Scientist: The target is reactive intermediate/imine deaminase from Pseudomonadota, possibly just one domain: MTKQAIQTKAAPQAIGTYSQAIKTGDTVYLSGQIPLVPGSGELVAGDMRAQIARVFENLRAVATAAGGGLNDVVKLNVFLTDLGHFPLVNEVMAEYFGQPYPARAAVGVAALPKGAAVEMDAVLVLPKIRPKKKTKSKRKAKRRRR

The starting minibinder is: EDEKEEEIREVLREMARERRNFVAQMERYAERLKGGSERSRRSIERNMRYNADYFARRVRDYLEDMAEILEEA

The two are predicted to dock like this:
């Protein structure tokens, strides 16, 4: 089994002994995201809604780099230092995900890295794509109809 | 021959399902654009763009799949 590390500058850089995501077969395991701003690596300013949205933005950037999108998420784990914010996660999630929504767990935790209030990780299953054939792509896919 | 037809039908069913989900999601975004704040509108528009780009890629994948099936010996 081969694993492929996924990396993008559109999400916070992985500093340490982990990858932003690992792809194996059609399955992609996304590392947990806290509401860091890509580039600066600082927690996003703003209220809890802004922080939750930042986490979804970061997850979407990594999912896109893996060849998918948030609609490919099959499992989402939500970690909150205050479960009172769980209804807000539902509200923001509806802005980022289409139906059917992913399977989900939400748990309260004592602390998160950098003092964050929310973290999420995800598992994606990329859309089924037929095994590629060596001869298909470059021929006249974009040429005249002939 | 029957196998090719069934493979094409499977691709078409998947494409139709994904199209329905895409349209439903875009309709929800369009409804939220009415009467929203400027910040809310910008967020919705960004999400619509990502969703459209994602769907465009999926359509290309489906068309390539069908082309491959039709070229099989």
């Amino acid at each position: 089994m081969t694993k492929q590390a996924i990396q993008t500058k559109a999400a916070p850089q992985a500093i340490g002994t982990y990858s932003q995501a690992i792809k194996t077969g059609d399955t992609v395991y996304l590392s947990g995201q806290i509401p860091l701003v890509p580039g600066s690596g600082e927690l996003v300013a703003g209220d809890m809604r802004a922080q939750i949205a930042r986490v979804f933005e970061n997850l979407r950037a990594v999912a896109t780099a893996a060849g998918g999108g948030l609609n490919d998420v099959v499992k989402l784990n939500v970690f909150l230092t205050d479960l009172g914010h769980f209804p807000l996660v539902n509200e923001v999630m509806a802005e980022y995900f289409g139906q059917p929504y992913p399977a989900r767990a939400a748990v309260g935790v004592a602390a998160l890295p950098k003092g964050a209030a929310v973290e999420m990780d995800a598992v994606l299953v990329l859309p089924k794509i037929r095994p590629k054939k060596k001869t298909k792509s470059k021929r006249k896919a974009k040429r005249r109809r002939r | 021959e029957d196998e090719k037809e069934e493979e094409i039908r499977e691709v078409l069913r998947e494409m139709a399902r994904e199209r329905r989900n895409f349209v439903a999601q875009m309709e929800r975004y369009a409804e939220r654009l009415k009467g929203g704040s400027e910040r809310s509108r910008r967020s919705i528009e960004r999400n619509m763009r990502y969703n459209a780009d994602y769907f465009a890629r999926r359509v290309r994948d489906y068309l390539e799949d069908m082309a491959e099936i039709l070229e099989e010996a």

Colleague: Every structure here, and every gain, loss or tie, comes from computation rather than measurement.

Scientist: The binder's Tyr50, in helix 2, rests against the target's Arg60. Would you expect p.Tyr50Asn to loosen the binder's hold?

Colleague: Yes, the predicted hold loosens greatly, and no reliable bound arrangement emerges. Asparagine may be too short to replace the ring's packing against Arg60. The starting design remains the parent sequence.

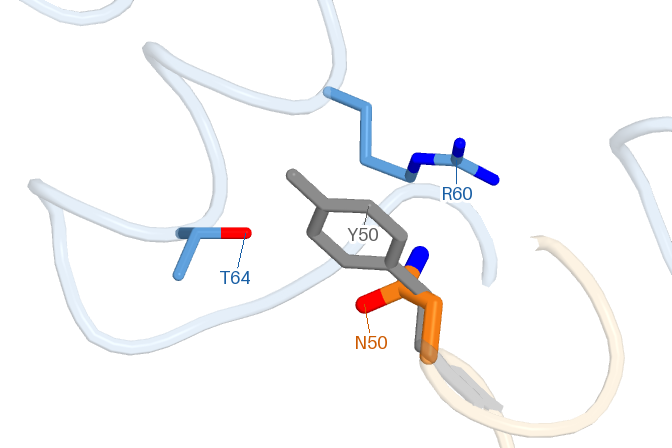
p.Tyr50Asn overlaid on the parent's pose near target Arg60 and Thr64, with the old side chain gray, the new one orange and target residues blue. Only one of the repeated predictions is pictured each time, with dashes for its possible hydrogen bonds; the text goes by what most predictions agree on, which may be fewer bonds.

Scientist: Our Gln25, in helix 1, touches the target's Gly98. Tell me plainly whether p.Gln25Asn helps or harms.

Colleague: It helps predicted binding and enters the parent sequence. Asn25 keeps that contact and hydrogen-bonds to the target's Gln99 backbone, so the shorter amide seems to fit this loop better. The binder also shifts: its Arg28 meets Gln99, its Arg39 pairs with Asp47, and its Tyr29 trades a backbone bond with Glu95 for one with Phe97.

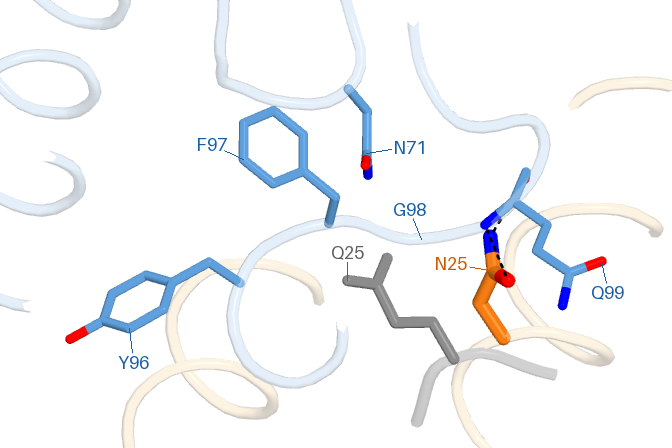
p.Gln25Asn beside target Tyr96, Phe97, Gly98 and Gln99.

Scientist: Our Glu64, in helix 2, has no lasting target contact. What is the impact of p.Glu64Asp?

Colleague: Predicted binding strength is essentially unaffected, so the parent stays. Aspartate also makes no lasting contact and keeps the charge, which probably leaves the target little to notice.

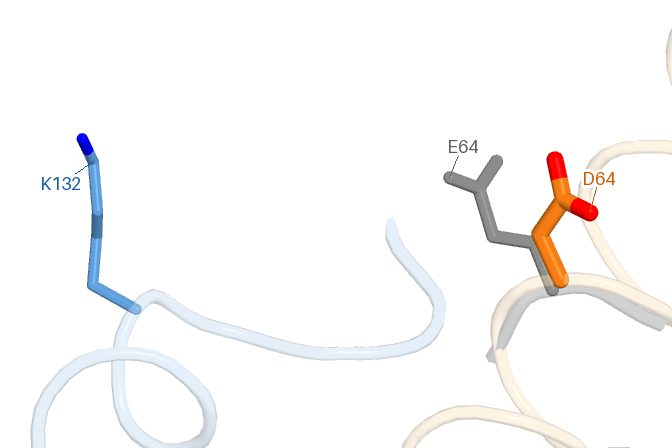
p.Glu64Asp with target Lys132.

Scientist: Our Tyr50 now touches the target's Arg60 and hydrogen-bonds to its Leu70 backbone, while our Asn51 bonds to its Asn71. Does p.Tyr50Met with p.Asn51Asp enhance binding?

Colleague: No, it reduces predicted binding, and the binder's placement becomes uncertain. Methionine lacks tyrosine's hydroxyl, and aspartate's side chain cannot donate a hydrogen bond. Either could matter, and we keep neither.

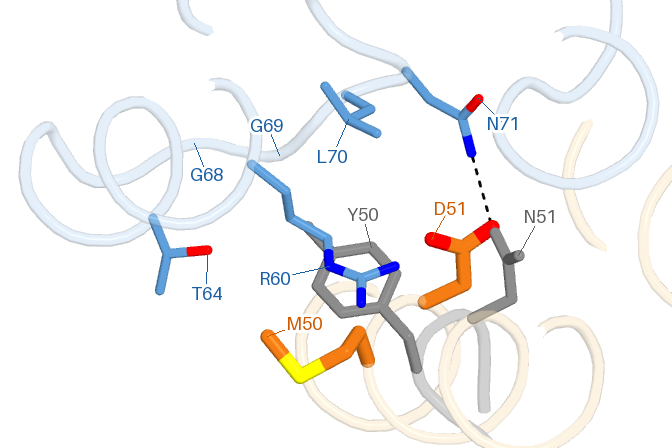
p.Tyr50Met and p.Asn51Asp near target Arg60, Leu70 and Asn71.

Scientist: Starting again from Tyr50 and those same contacts, does p.Tyr50Glu leave binding unchanged?

Colleague: No, predicted binding drops sharply, with no dependable pose, so Tyr50 stays. Glutamate might seem a natural partner for the target's Arg60, but in this parent its charge apparently cannot make up for the ring and its backbone bond.

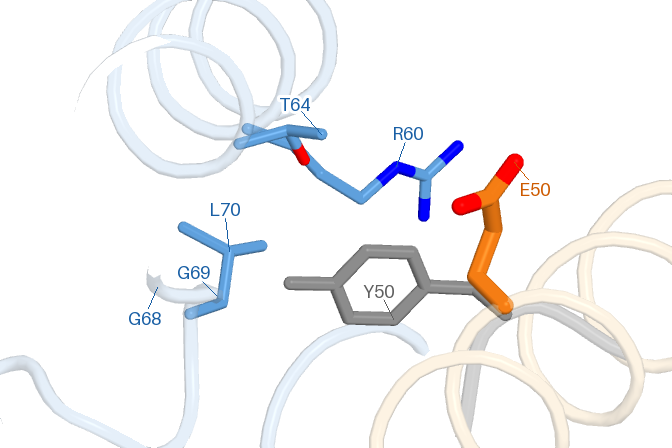
p.Tyr50Glu near target Arg60, Thr64 and Leu70.

Scientist: Our Arg39, in helix 2, forms a salt bridge with the target's Asp47 and lies against its like-charged Arg49. Weaker or stronger: p.Arg39Tyr with p.Tyr50Gly, which also replaces the ring on Arg60?

Colleague: Much weaker in the prediction, with no convincing placement, so both are dropped. The pair removes a salt bridge and the whole side chain at 50, and glycine tends to destabilize helices. Their shares can't be separated.

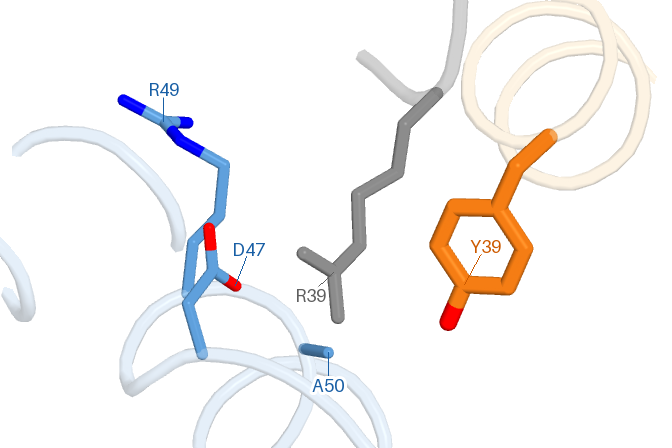
p.Arg39Tyr near target Asp47, Arg49 and Ala50.

Scientist: Our Glu68, late in helix 2, forms a salt bridge with the target's Arg130. Would you expect p.Glu68Lys to loosen the hold?

Colleague: Yes, the modelled hold loosens, and Glu68 stays. Lysine finds no stable partner. The target's tail is rich in arginine and lysine, so reversing the charge probably turns attraction into repulsion.

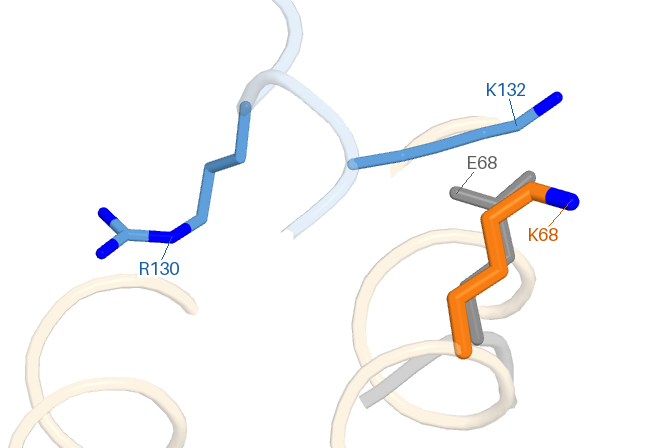
p.Glu68Lys with target Arg130 and Lys132.

Scientist: Our Glu72, a turn further along, also pairs with the target's Arg130. Does p.Glu72Arg help or harm?

Colleague: It harms predicted binding and is discarded. Arg72 lies against the target's Lys133, positive beside positive. Our Glu68 also loses its salt bridge, and our Tyr54 its contact with Gly69. Again, added positive charge seems ill-suited to this tail.

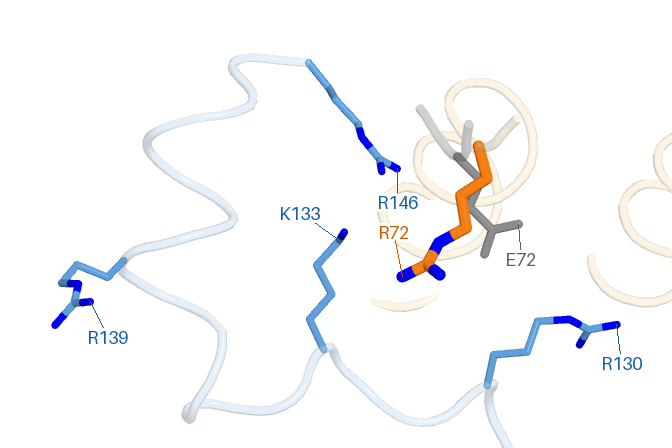
p.Glu72Arg with target Arg130, Lys133, Arg139 and Arg146.

Scientist: Back to our Tyr50, on the target's Arg60 and Leu70. Identify the impact of p.Tyr50Met alone.

Colleague: Computed binding strength decreases, and the pose is unreliable, so the parent stands. The earlier pair therefore didn't need p.Asn51Asp to lose ground. A flexible hydrophobic chain apparently replaces only part of what tyrosine offers here.

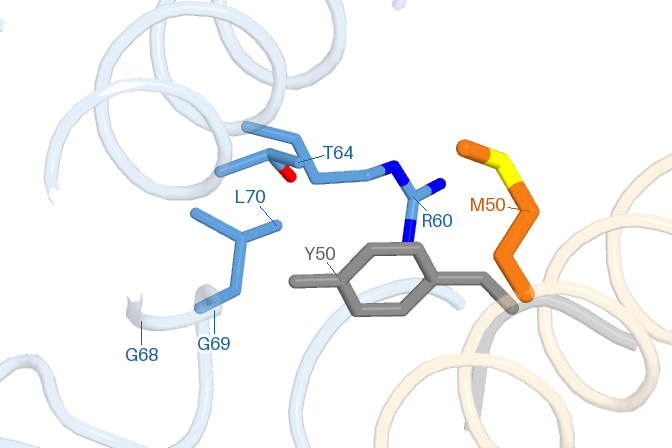
p.Tyr50Met near target Arg60, Thr64 and Leu70.

Scientist: Our Tyr29, in helix 1, leans on the target's Glu95 and bonds to its Phe97 backbone. Does p.Tyr29Lys enhance binding?

Colleague: Yes, it enhances predicted binding and joins the parent sequence. Lys29 keeps both contacts and adds a hydrogen bond to the target's Ala94 backbone. Its flexible, positive tip probably suits the carbonyls at this helix end. Our Asn21 and Asn25 gain contacts with Gln99, and our Asp61 with Ile129, though our Asn51 lets go of Asn71.

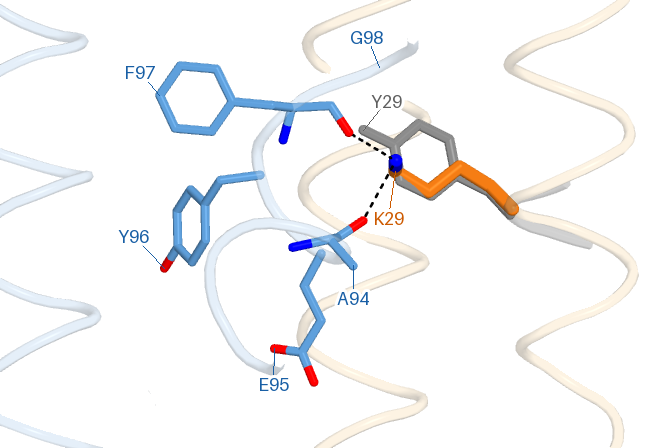
p.Tyr29Lys beside target Ala94, Glu95 and Phe97.

Scientist: In helix 2, our Ser40 hydrogen-bonds to the target's Glu95, and our Ile69 touches its Arg130. Does p.Ser40Thr with p.Ile69Val leave binding unchanged?

Colleague: Yes, about unchanged in the prediction, so neither is kept. Thr40 only grazes the target's Arg49 and Glu95, and Val69 has no lasting contact. Our Asp61 leaves Ile129, while our Arg32 gains packing and a backbone bond at Ala94, which may offset the losses.

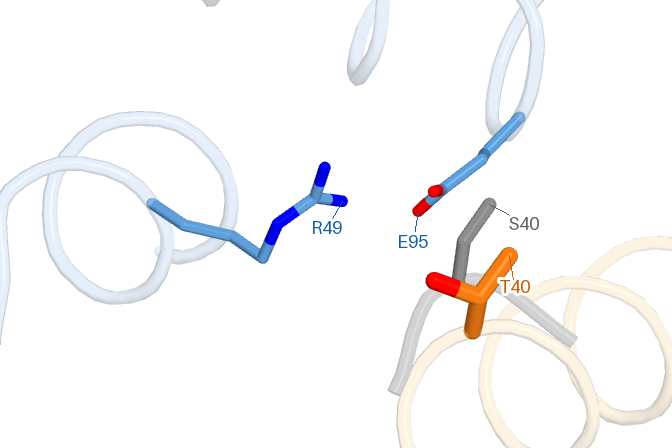
p.Ser40Thr with target Arg49 and Glu95.

Scientist: Our Tyr54, midway along helix 2, covers the target's Gly68, Gly69, Asn71 and Asp72, and hydrogen-bonds to Asp72. Weaker or stronger with p.Tyr54Arg?

Colleague: Predicted to be far weaker, with no trustworthy pose, so Tyr54 stays. Glycines leave backbone exposed for a flat ring to lie on. Arginine could in principle pair with Asp72, but probably cannot reproduce that fit.

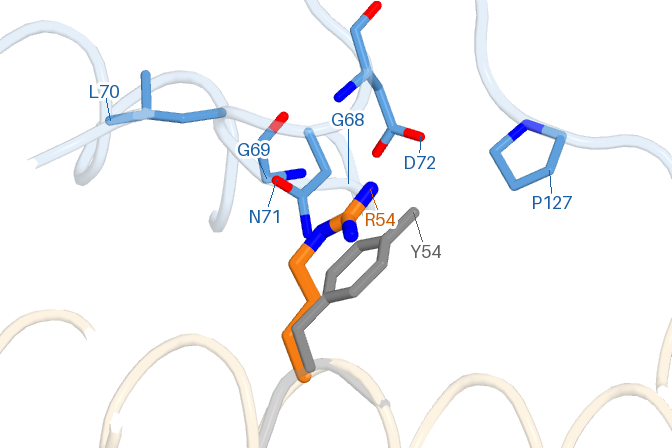
p.Tyr54Arg overlaid on the parent's pose near target Gly68, Gly69, Asn71 and Asp72.

Scientist: Our Asn21, in helix 1, bonds to the target's Gln99 backbone. Would you expect p.Asn21Gln to loosen the hold?

Colleague: No, the predicted hold barely changes, and the parent stays. Gln21 merely brushes the target's Gln99 and Pro100, suggesting that the lost bond contributes little.

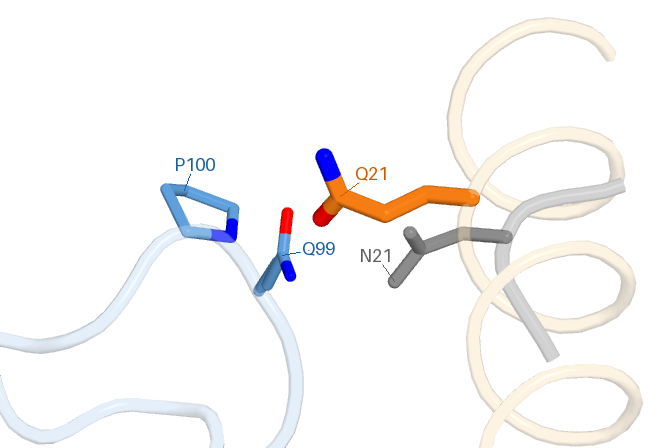
p.Asn21Gln beside target Gln99 and Pro100.

Scientist: Our Ser43, in helix 2, hydrogen-bonds to the target's Glu95, and our Tyr50 rests on its Arg60. Does p.Ser43Arg with p.Tyr50Glu help or harm?

Colleague: It helps predicted binding, and both enter the parent sequence. Arg43 forms a salt bridge with the target's Glu95 and touches Tyr96, while Glu50 lies against Arg60. The binder shifts, restoring our Asn51's bond to Asn71 and moving our Arg39 away from Arg49. Glu50 alone fared badly in an earlier parent, so Arg43, the intervening Lys29 or the new pose may be what accommodates it. Neither mutation can take sole credit.

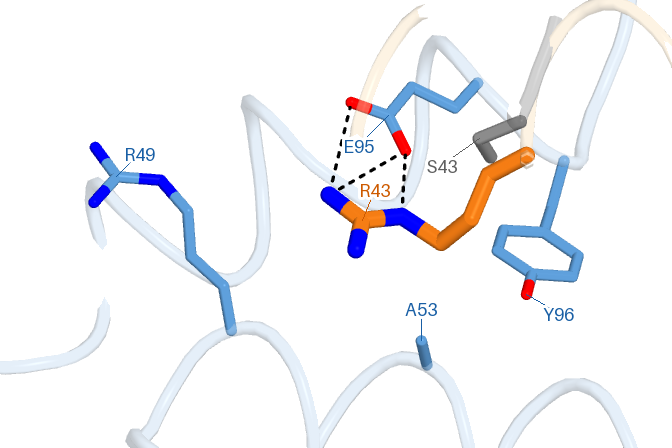
p.Ser43Arg near target Arg49, Glu95 and Tyr96.

Scientist: Our Glu7, early in helix 1, has a salt bridge with the target's Arg130. What impact does p.Glu7Gln have?

Colleague: Modelled binding strength is about the same, so Glu7 stays. Gln7 hardly reaches Arg130. That bridge seems dispensable, perhaps because other binder acids remain nearby and glutamine adds no repulsion.

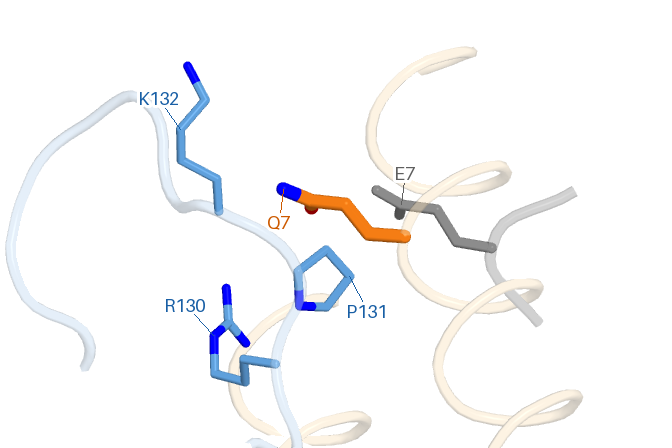
p.Glu7Gln with target Arg130, Pro131 and Lys132.

Scientist: Our Arg39 now only skims the target's Asp47, and our Glu50 lies on its Arg60. Does p.Arg39Lys with p.Glu50Arg enhance binding?

Colleague: No, it greatly reduces predicted binding and leaves the placement unresolved, so we keep neither. I suspect repulsion between our Arg50 and the target's Arg60, since Lys39 preserves its charge, but neither mutation is tested alone.

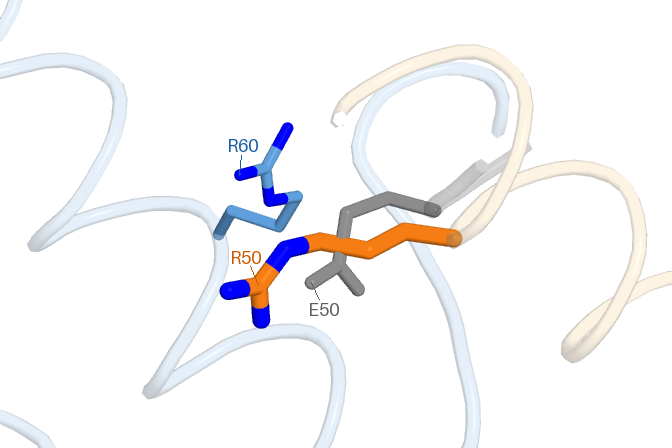
p.Glu50Arg with target Arg60.

Scientist: Our Asn47, in helix 2, bonds to the target's Arg60 and Glu95 backbone, and nestles against Glu95 and Tyr96. Our Asp61 touches its Ile129. Does p.Asn47Arg with p.Asp61Asn leave binding unchanged?

Colleague: No, predicted binding falls steeply, without a credible pose, and the parent stands. Asparagine's small amide can both donate and accept hydrogen bonds, whereas arginine would bring bulk and like charge beside Arg60. That is plausible, but Asp61's lost charge could contribute too.

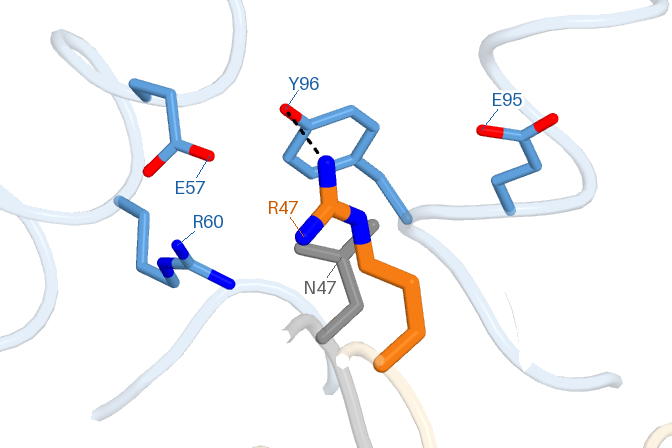
p.Asn47Arg among target Glu57, Arg60, Glu95 and Tyr96.

Scientist: Our Asn25 touches the target's Gly98 and Gln99 and bonds to the latter's backbone, while our Asp61 still touches Ile129. Weaker or stronger: p.Asn25Gln with p.Asp61Ser?

Colleague: Much weaker, as computed, so both are dropped. Gln25 still touches Gly98 but bonds to the target's Asn71 instead, and Ser61 has no lasting contact. Our Asn21 and Arg28 lose Gln99, and our Lys29 swaps Ala94's backbone for Glu95's. This fits the earlier preference for asparagine at 25, though Ser61 may share responsibility.

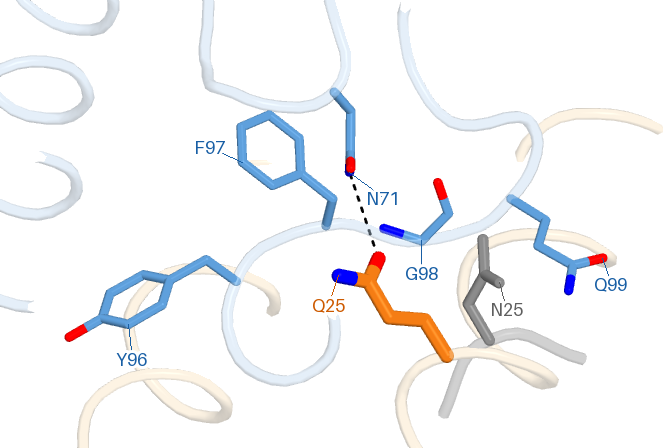
p.Asn25Gln near target Asn71, Gly98 and Gln99.

Scientist: In helix 2, our Arg46 pairs with the target's Glu57 but sits near its positive Arg60, and our Asp65 touches its Arg130. Would you expect p.Arg46His with p.Asp65Ala to loosen the hold?

Colleague: No, the predicted hold tightens, and both are kept. His46 hydrogen-bonds to Glu57 and Arg60, probably relieving repulsion. Ala65 barely meets the target's Ile129, but our Val11 and Glu14 now settle against it. Our Glu72 loses its salt bridge, and our Arg43 leaves Tyr96 and nears Arg49. The gain belongs to the pair.

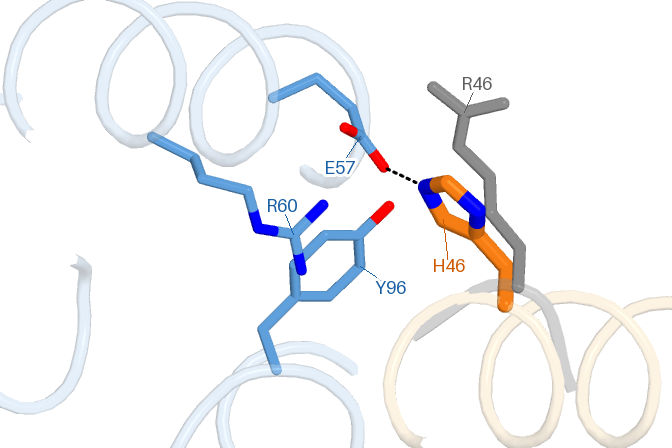
p.Arg46His with target Glu57, Arg60 and Tyr96.

Scientist: Which design comes out best overall?

Colleague: That one, carrying p.Gln25Asn, p.Tyr29Lys, p.Ser43Arg, p.Arg46His, p.Tyr50Glu and p.Asp65Ala. It is predicted to bind far better than the start, with a confidently modelled interface: EDEKEEEIREVLREMARERRNFVANMERKAERLKGGSERSRRRIEHNMRENADYFARRVRDYLEAMAEILEEA

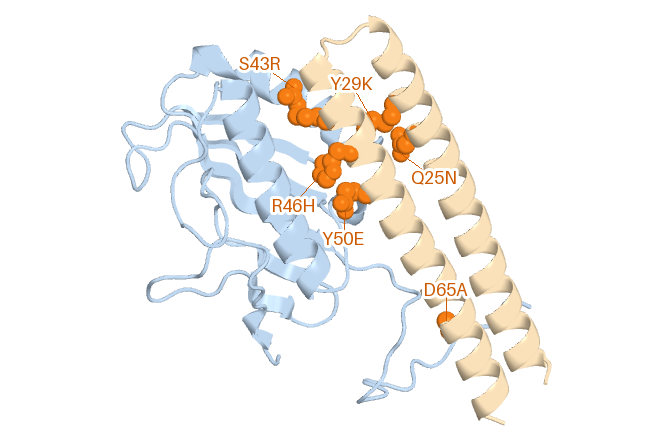
The final complex, with the target pale blue, the binder pale orange and side chains that differ from the start as orange spheres.

Scientist: So what does this target want from a binder?

Colleague: The predictions favor hydrogen-bond donors along the target's backbone from Ala94 to Gln99, with a short amide at binder position 25 and lysine at 29. They favor a flat ring at 54 over the target's Gly68 and Gly69, bonding to its Asp72.

Around the target's Glu57, Arg60 and Glu95, they favor the binder's Arg43, His46, Asn47 and Glu50, though that evidence comes from paired mutations. Position 50 depends on context: tyrosine beats every replacement in the earlier parents, and glutamate succeeds only with Lys29 and Arg43 present.

They disfavor positive charge at binder positions 68 and 72, facing the target's basic tail, and probably at 47 and 50, beside its Arg60. Both variants that change our Asp61 alongside another residue fare badly, so keeping it is prudent. Conservative changes at binder positions 7, 21 and 64, or at 40 and 69 together, make little predicted difference.